# Nanobody variants against a SnoaL-like domain protein

The target is a SnoaL-like domain protein from Crateriforma conspicua.

Target sequence: MNEAEVKATVDRFIDAWNAKDLASFAECFVEDGDFVNVVAQKAEGSDAIAKMHKHAFETVQSKSTLSLERLDIRELSDRLAGVDFWWKVVGSVSPEGEPMPERTGLIYFVIDSDEGKIVSGRNADYSEKRY

Starting nanobody, numbered sequentially along the chain: QVQLQESGGGLVQAGGSLRLSCVASGRISGSSYLVWFRQAPGKERKFVAAIFLGYTYYAESVKGRFTISRDNAKNTVHLQMNSLKPEDTAVYYCHSYDYFKGDDYWGKGTQVTVSS

A model of the two together, with the target as the first chain:
């Protein structure tokens, strides 16, 4: 597993998300990749994954910034990595443009380091204790 | 298509409390922004409070007095309004926006009148 390529793949994801660019965002994923969002909805295929984020990129996330808080990489095979991507988003707005609090969460990625692309993503969003 | 209906408005003396409810006719996604707005006669509609995935945000004029909450099981959002002032007099509207689908729904509003 090529750790430098895993880190580069994560960087491209962050850049595409911050650019709010659907084509670049889709390119982060293998064509038959999948992604599960914070409400357990699943998108299958890189185009579907990008479409899943379209409305947010155009509205509530149009001015926001995604950043990496922590990255944990685990070798799964000679080409695959499991990645804990601990994210923060600041500068989100309501649909009417009102400032919203920062959010944090975790995406688990499976990354193919030979292709430099994401195979699978699972997102969890948390803001407070949930007892 | 989802329809939103507000209730719980009325006439109250300054310093009093009201609890507004907004009930949706269909399921609202867990990823929806739920927002309260208010509009006084002849004025622009103004933001009051929002809730999204448990995150809350309030207009400065209502912080500490109003609390927004969501009951997913009953498909309802609430606005608890305490220490009411005459300047809180307005029609209060609820609004829903789906983060992923972009669906956008408005209620018809409920009147709140705060007498001095």
């Amino acid at each position: 597993m090529n750790e430098a390529e895993v880190k580069a793949t994560v960087d491209r994801f962050i850049d595409a998300w911050n650019a709010k660019d659907l084509a670049s965002f889709a390119e982060c994923f293998v064509e038959d990749g999948d992604f599960v969002n914070v409400v357990a909805q699943k998108a299958e295929g890189s185009d579907a994954i990008a479409k899943m984020h379209k409305h947010a990129f155009e509205t509530v996330q149009s001015k926001s910034t995604l950043s990496l808080e922590r990255l944990d990489i685990r070798e799964l095979s000679d080409r695959l990595a499991g990645v804990d991507f601990w994210w923060k988003v600041v500068g989100s707005v309501s649909p009417e443009g009102e400032p919203m609090p920062e959010r944090t969460g975790l995406i688990y990625f499976v990354i193919d380091s030979d292709e430099g692309k994401i195979v699978s993503g699972r997102n969890a969003d948390y803001s407070e204790k949930r007892y | 298509q989802v329809q939103l209906q507000e209730s719980g408005g009325g006439l109250v003396q300054a310093g009093g409390s009201l609890r507004l409810s907004c009930v949706a006719s269909g399921r609202i996604s867990g990823s929806s922004y739920l927002v309260w707005f208010r509009q006084a006669p002849g004025k622009e509609r103004k933001f009051v409070a929002a809730i999204f995935l448990g995150y809350t945000y309030y207009a400065e004029s209502v912080k500490g007095r109003f609390t927004i909450s969501r009951d997913n099981a009953k498909n309802t959002v609430h606005l608890q309004m305490n220490s009411l002032k005459p300047e809180d007099t307005a029609v209060y509207y609820c609004h829903s926006y789906d983060y992923f689908k972009g669906d956008d729904y408005w209620g018809k509003g409920t009147q709140v009148t705060v007498s001095s």

All structures and binding effects described here are computed predictions, not laboratory measurements.

## Y99->R and G102->W

Predicted binding after Y99->R and G102->W is greatly reduced. In the starting design, CDR3 residue Y99 rests against target A56, V60 and Q61 and hydrogen bonds to Q61, while binder G102 grazes target H55. The variant has no reliable pose, so its contacts are unknown. Arginine may suit the largely nonpolar patch poorly, or tryptophan may crowd the loop.

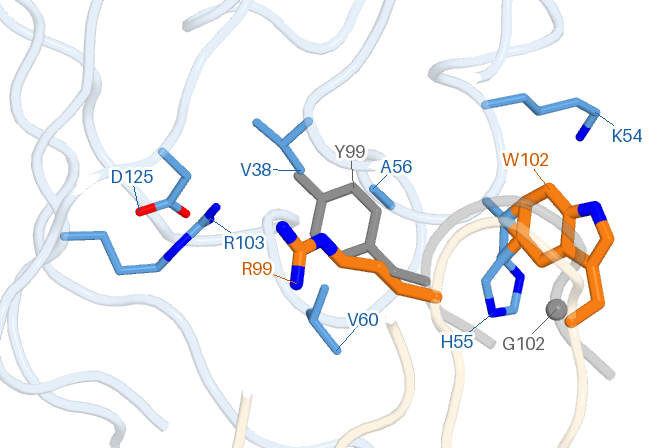
Y99->R and G102->W near target H55, A56 and V60, with old side chains gray, new ones orange and target residues blue. The close-ups each come from a single predicted structure, whose polar contacts are dashed; the text counts only contacts that most of the models share.

## F52->L, L53->M and Y55->W

Predicted affinity for this CDR2 variant drops sharply. Binder F52 lies against target R103, and L53 brushes target V38, D125 and S127. Binder Y55 packs against target P101, R103 and S127 and hydrogen bonds to D125 and the Y126 backbone. No convincing complex emerges. Tryptophan probably cannot reproduce tyrosine's bonding geometry, though either other substitution could contribute.

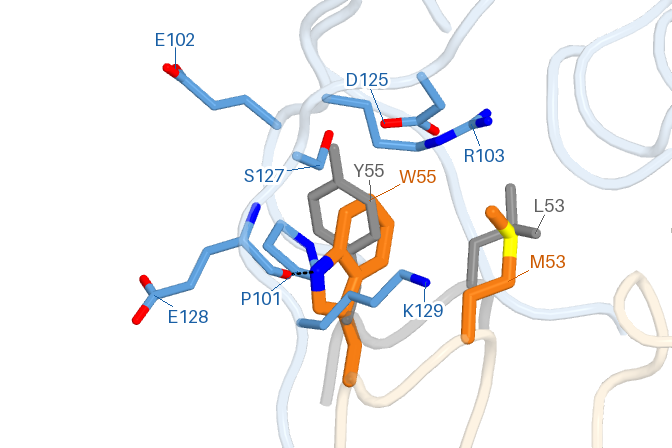
Y55->W and L53->M near target P101, R103, D125 and S127.

## L53->Y, Y55->F and Y99->W

In the model, L53->Y, Y55->F and Y99->W together seem to hurt binding badly. Phenylalanine lacks the hydroxyl that Y55 can offer target D125, while the other substitutions add bulk beside target V38 and V60. With no dependable pose, lost bonding and crowding both remain possible causes.

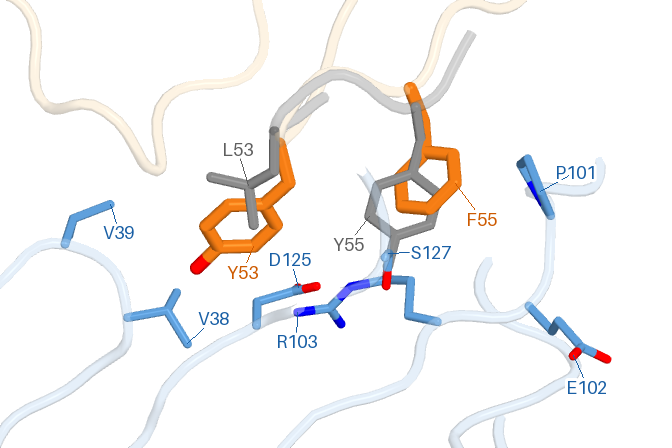
Y55->F and L53->Y near target V38, R103 and D125.

## V35->R, Y55->A and Y57->K

These substitutions greatly reduce predicted affinity for the target. Binder V35 only skims target E96, and binder Y57 lies against target E98 and P99. Positive charges might seem suited to those glutamates, but the model finds no settled pose. Removing two aromatic rings from CDR2 plausibly costs more than any charge pairing returns.

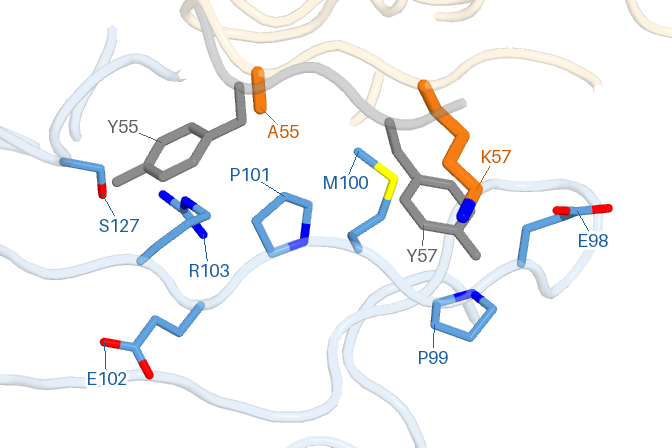
Y55->A and Y57->K near target E98, P99, P101 and R103.

## Y55->F and Y99->F

Modelled binding after Y55->F and Y99->F is reduced. Both rings remain and only their hydroxyls go, yet the pose becomes uncertain. The tyrosines hydrogen bond to target D125, Y126 and Q61, so the result suggests that at least one hydroxyl matters, without showing which.

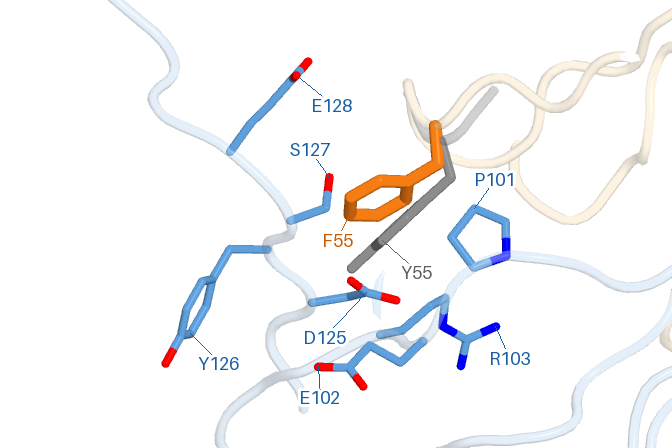
Y55->F near target R103, D125 and Y126, with the variant overlaid on the earlier design's pose.

## F52->Q and Y55->R

Predicted affinity for the F52->Q and Y55->R variant falls steeply. Both original rings lie against target R103, and the variant cannot be placed reliably. Arginine could in principle pair with target D125, but it also brings positive charge close to R103. Flat aromatic faces probably suit this surface better than flexible polar chains.

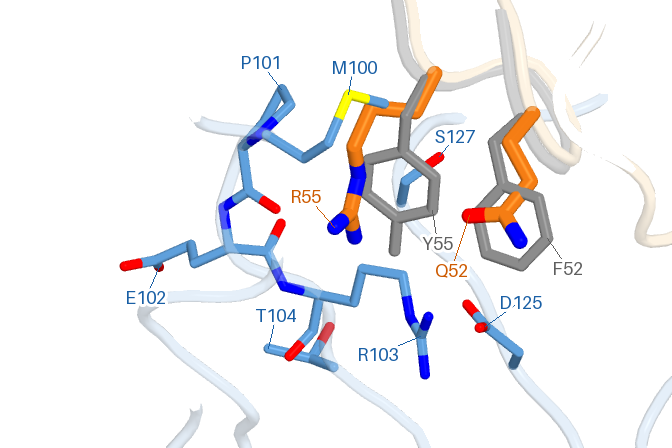
Y55->R and F52->Q near target M100, R103 and D125, with the variant overlaid on the earlier design's pose.

## S31->D and K101->T

According to the prediction, S31->D and K101->T seem to help binding. CDR1 residue D31 touches target V39 just as serine does. In CDR3, K101's backbone hydrogen bond to target H55 gives way to a marginal contact from T101.

The surrounding interface shifts. Binder Y97 moves its hydrogen bond from target T59 to H55, F52 gains packing with target M100, and V35 settles against target E96. Binder A50 loses its contact with M100, and H95 its bond to E96. These exchanges do not clearly explain the gain, and neither substitution is isolated. Both carry forward into the best design so far.

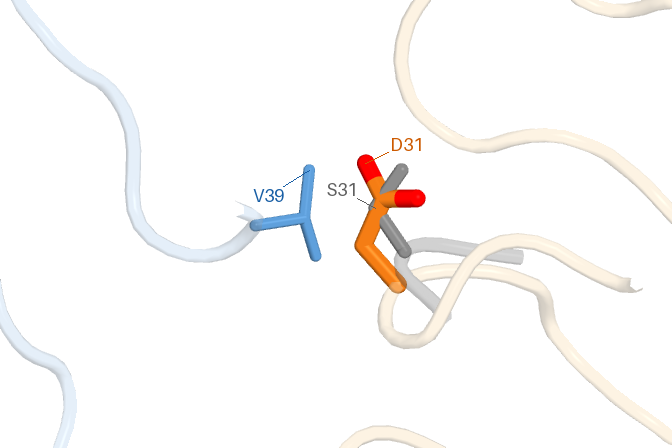
S31->D beside target V39.

## L53->M, Y57->F and T101->E

These substitutions strongly lower predicted affinity. In the best design so far, Y57 packs against target S94, E98 and M100 and hydrogen bonds to E96, while binder L53 and T101 make only glancing contacts. No trustworthy pose results. Losing the Y57 hydroxyl might matter, as might adding negative charge against an acidic target.

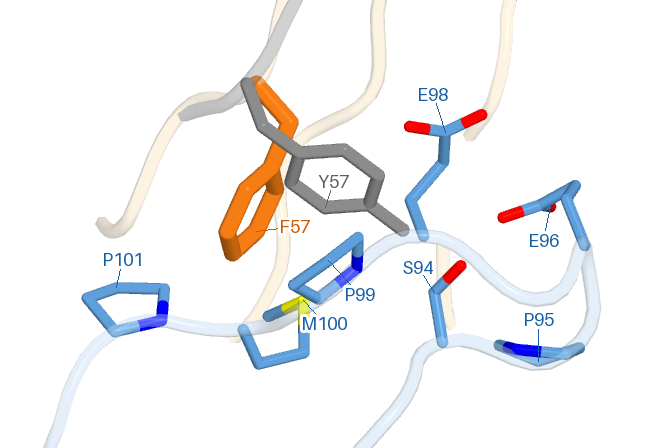
Y57->F near target S94, E96, E98 and M100, with the variant overlaid on the earlier design's pose.

## F52->W and F100->Y

Computed binding after F52->W and F100->Y is much weaker. Binder F52 sits against target M100, and binder F100 against target N37, V39 and M52. Both positions stay aromatic, but the model cannot settle on a complex. The larger ring or the added hydroxyl may fit poorly among these neighbours.

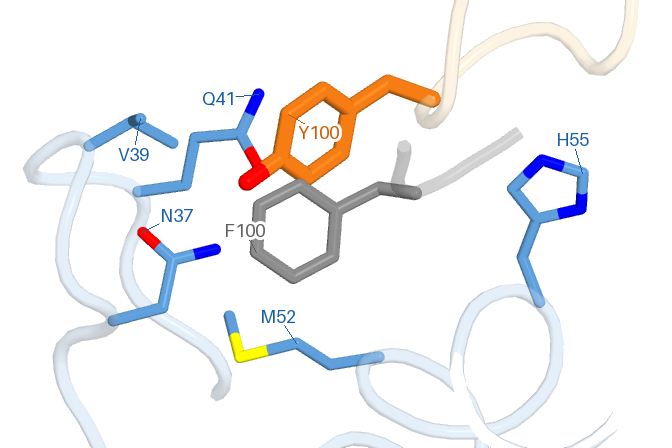
F100->Y near target N37, V39 and M52.

## L53->Y, Y99->F and G102->D

Predicted affinity for this variant goes down markedly. Binder L53 sits at the edge of target R103 and D125, Y99 hydrogen bonds to target Q61, and the G102 backbone now bonds to target H55. The pose is unresolved. Phenylalanine cannot make a side-chain hydrogen bond, and aspartate may restrict a backbone shape that glycine allows.

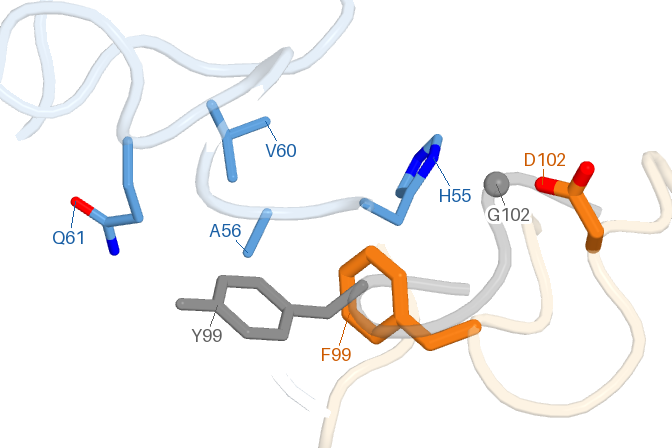
Y99->F and G102->D near target H55, V60 and Q61, with the variant overlaid on the earlier design's pose.

## Y55->N, D98->Y and F100->Y

This combination seems to hurt modelled binding severely. Binder Y55 currently packs against target P101 and R103 and bonds to the target E102 backbone. Asparagine can hydrogen bond but lacks the ring and its reach. Tyrosine at binder position 98 adds bulk where aspartate only grazes target H55, and F100->Y adds a hydroxyl near target M52. Without a credible pose, the cause stays open.

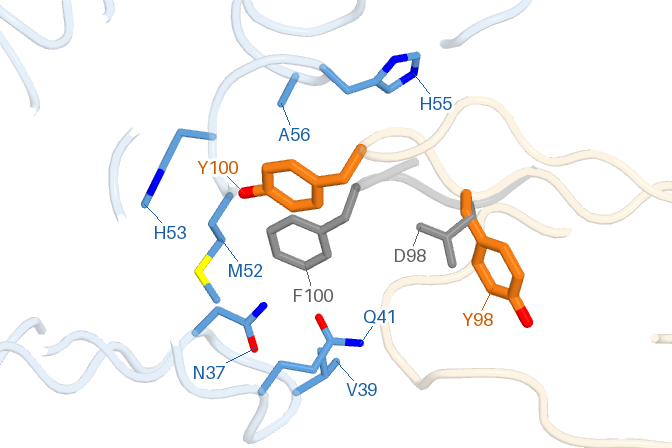
F100->Y and D98->Y near target N37, M52 and H55, with the variant overlaid on the earlier design's pose.

## Y57->W and F100->Y

The Y57->W and F100->Y substitutions sharply reduce predicted affinity. Tryptophan replaces the tyrosine bonded to target E96, and binder position 100 again becomes more polar beside target V39 and M52. The variant has no dependable pose. The larger ring may be hard to accommodate with the rest of the binder unchanged.

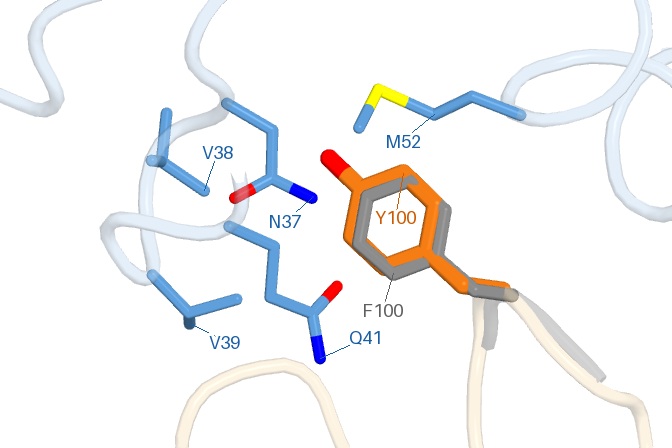
F100->Y near target N37, V38, V39 and M52.

## G30->L, Y33->F and F100->Y

Predicted binding after G30->L, Y33->F and F100->Y is far poorer. In CDR1, L30 only brushes target V39, as glycine does. F33 keeps tyrosine's contacts with target V60, S94 and P95 and adds M100. Binder Y100 retains target N37 but loses V39 and M52. That lost nonpolar packing may contribute, though the contacts do not show which substitution causes it.

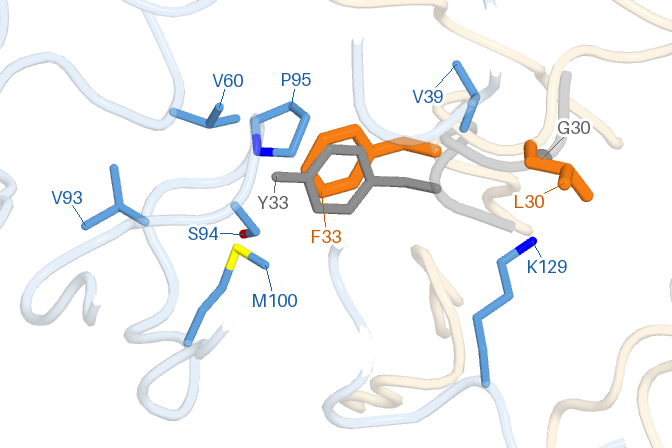
Y33->F and G30->L near target V39, V60, P95 and M100.

## Y97->K and G102->D

Predicted affinity for the Y97->K and G102->D variant falls a long way. Binder Y97 rests on target P95, and both Y97 and the G102 backbone hydrogen bond to target H55. No reliable placement is found. The pair probably disturbs both links to H55, and lysine offers no ring to lay against the proline.

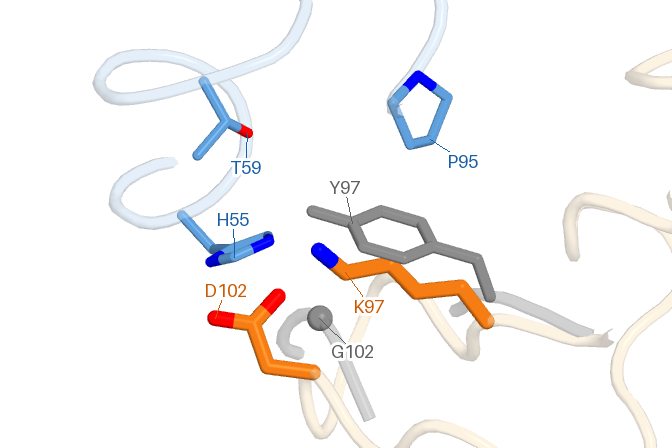
Y97->K and G102->D near target H55, T59 and P95, with the variant overlaid on the earlier design's pose.

## Y33->M, Y57->W and F100->Y

In the model, Y33->M, Y57->W and F100->Y together seem to help binding. Binder M33 contacts target P95 and M100, where tyrosine contacts V60, S94 and P95. W57 gives up target S94, E96 and E98 and lies against M100 and P101. Binder Y100 keeps all of phenylalanine's partners. Binder Y55 gains hydrogen bonds to target D125 and the T104 and Y126 backbones, while binder V35 loses E96.

Y33->M is the only difference from the earlier Y57->W and F100->Y variant, so it accounts for the turnaround in this background. Flexible methionine may let the tryptophan settle beside target M100. Its effect alone is untested. All three substitutions join the best design so far.

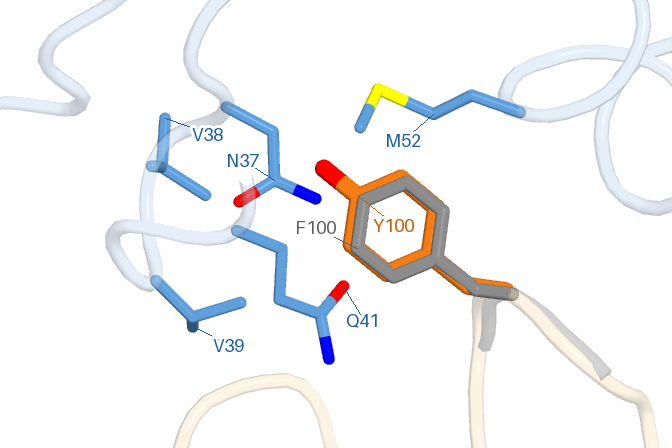
F100->Y near target N37, V39, Q41 and M52.

## F52->A, Y55->H and Y97->E

These substitutions greatly weaken predicted affinity. Alanine removes the binder ring lying against target M100 and R103. Histidine is probably too short for Y55's bonds to target T104, D125 and Y126, and glutamate cannot match Y97's ring against target P95. The model gives no secure pose, consistent with disturbing several anchors at once.

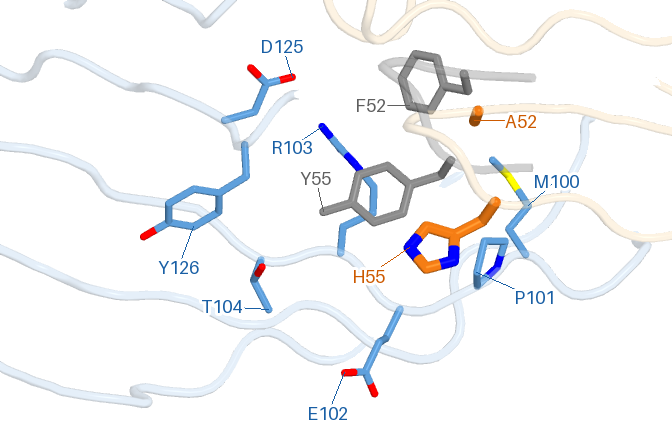
Y55->H and F52->A near target M100, R103, T104 and D125.

## D31->S and D103->E

Predicted binding after D31->S and D103->E is improved. Binder position 31 returns to serine and still touches target V39. Neither aspartate nor glutamate at CDR3 position 103 holds a steady target contact. Binder M33 gains packing with target V60, but the contacts do not explain how either substitution helps. Both are kept.

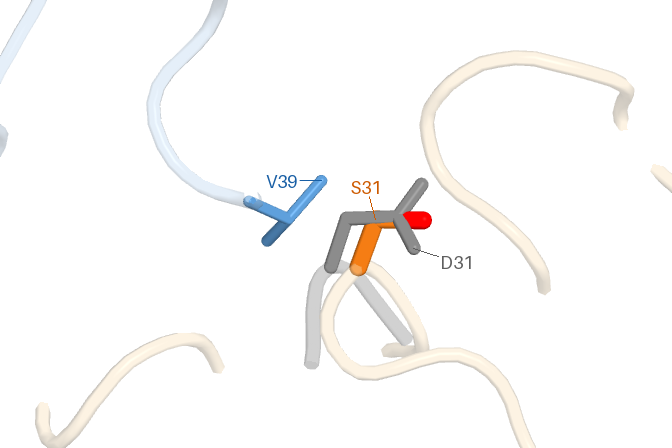
D31->S beside target V39.

## What the predictions favor

This last variant is the best overall, with a confidently modelled interface and far better predicted binding than the start. It carries Y33->M, Y57->W, F100->Y, K101->T and D103->E.

Final sequence: QVQLQESGGGLVQAGGSLRLSCVASGRISGSSMLVWFRQAPGKERKFVAAIFLGYTWYAESVKGRFTISRDNAKNTVHLQMNSLKPEDTAVYYCHSYDYYTGEDYWGKGTQVTVSS

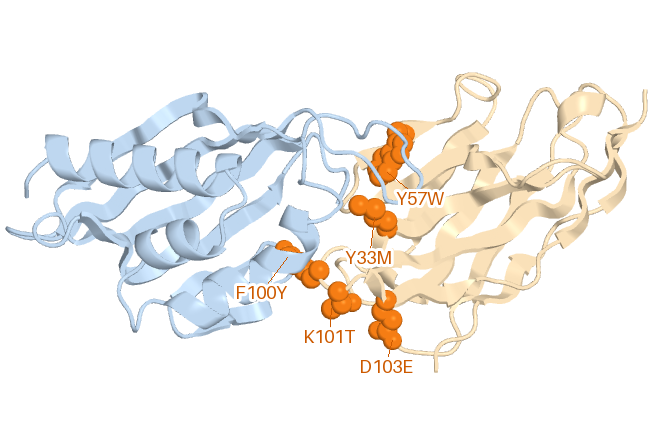
The final complex, with the target pale blue, the binder pale orange and side chains that differ from the start as orange spheres.

In CDR2, the predictions favor tyrosine at position 55, packing against target P101 and R103 and hydrogen bonding to D125 and the T104 and Y126 backbones. They also favor phenylalanine at 52, against target M100 and R103, and leucine at 53, against V38 and D125. Flexible, nonpolar M33 and aromatic W57 work as partners around target M100, while framework F37 and F47 lie against target E96 and E98.

In CDR3, they favor rings that also hydrogen bond. Y97 rests on target P95 and bonds to H55, Y99 covers target A56 and V60 and bonds to Q61, and Y100 now bonds to target N37. Glycine at 102 supplies another backbone link to H55.

The predictions argue against replacing binder F52, Y55, Y97, Y99 or G102, whether with charged residues or other rings, although each was changed only alongside other positions. They also discourage using W57 and Y100 together while position 33 remains tyrosine.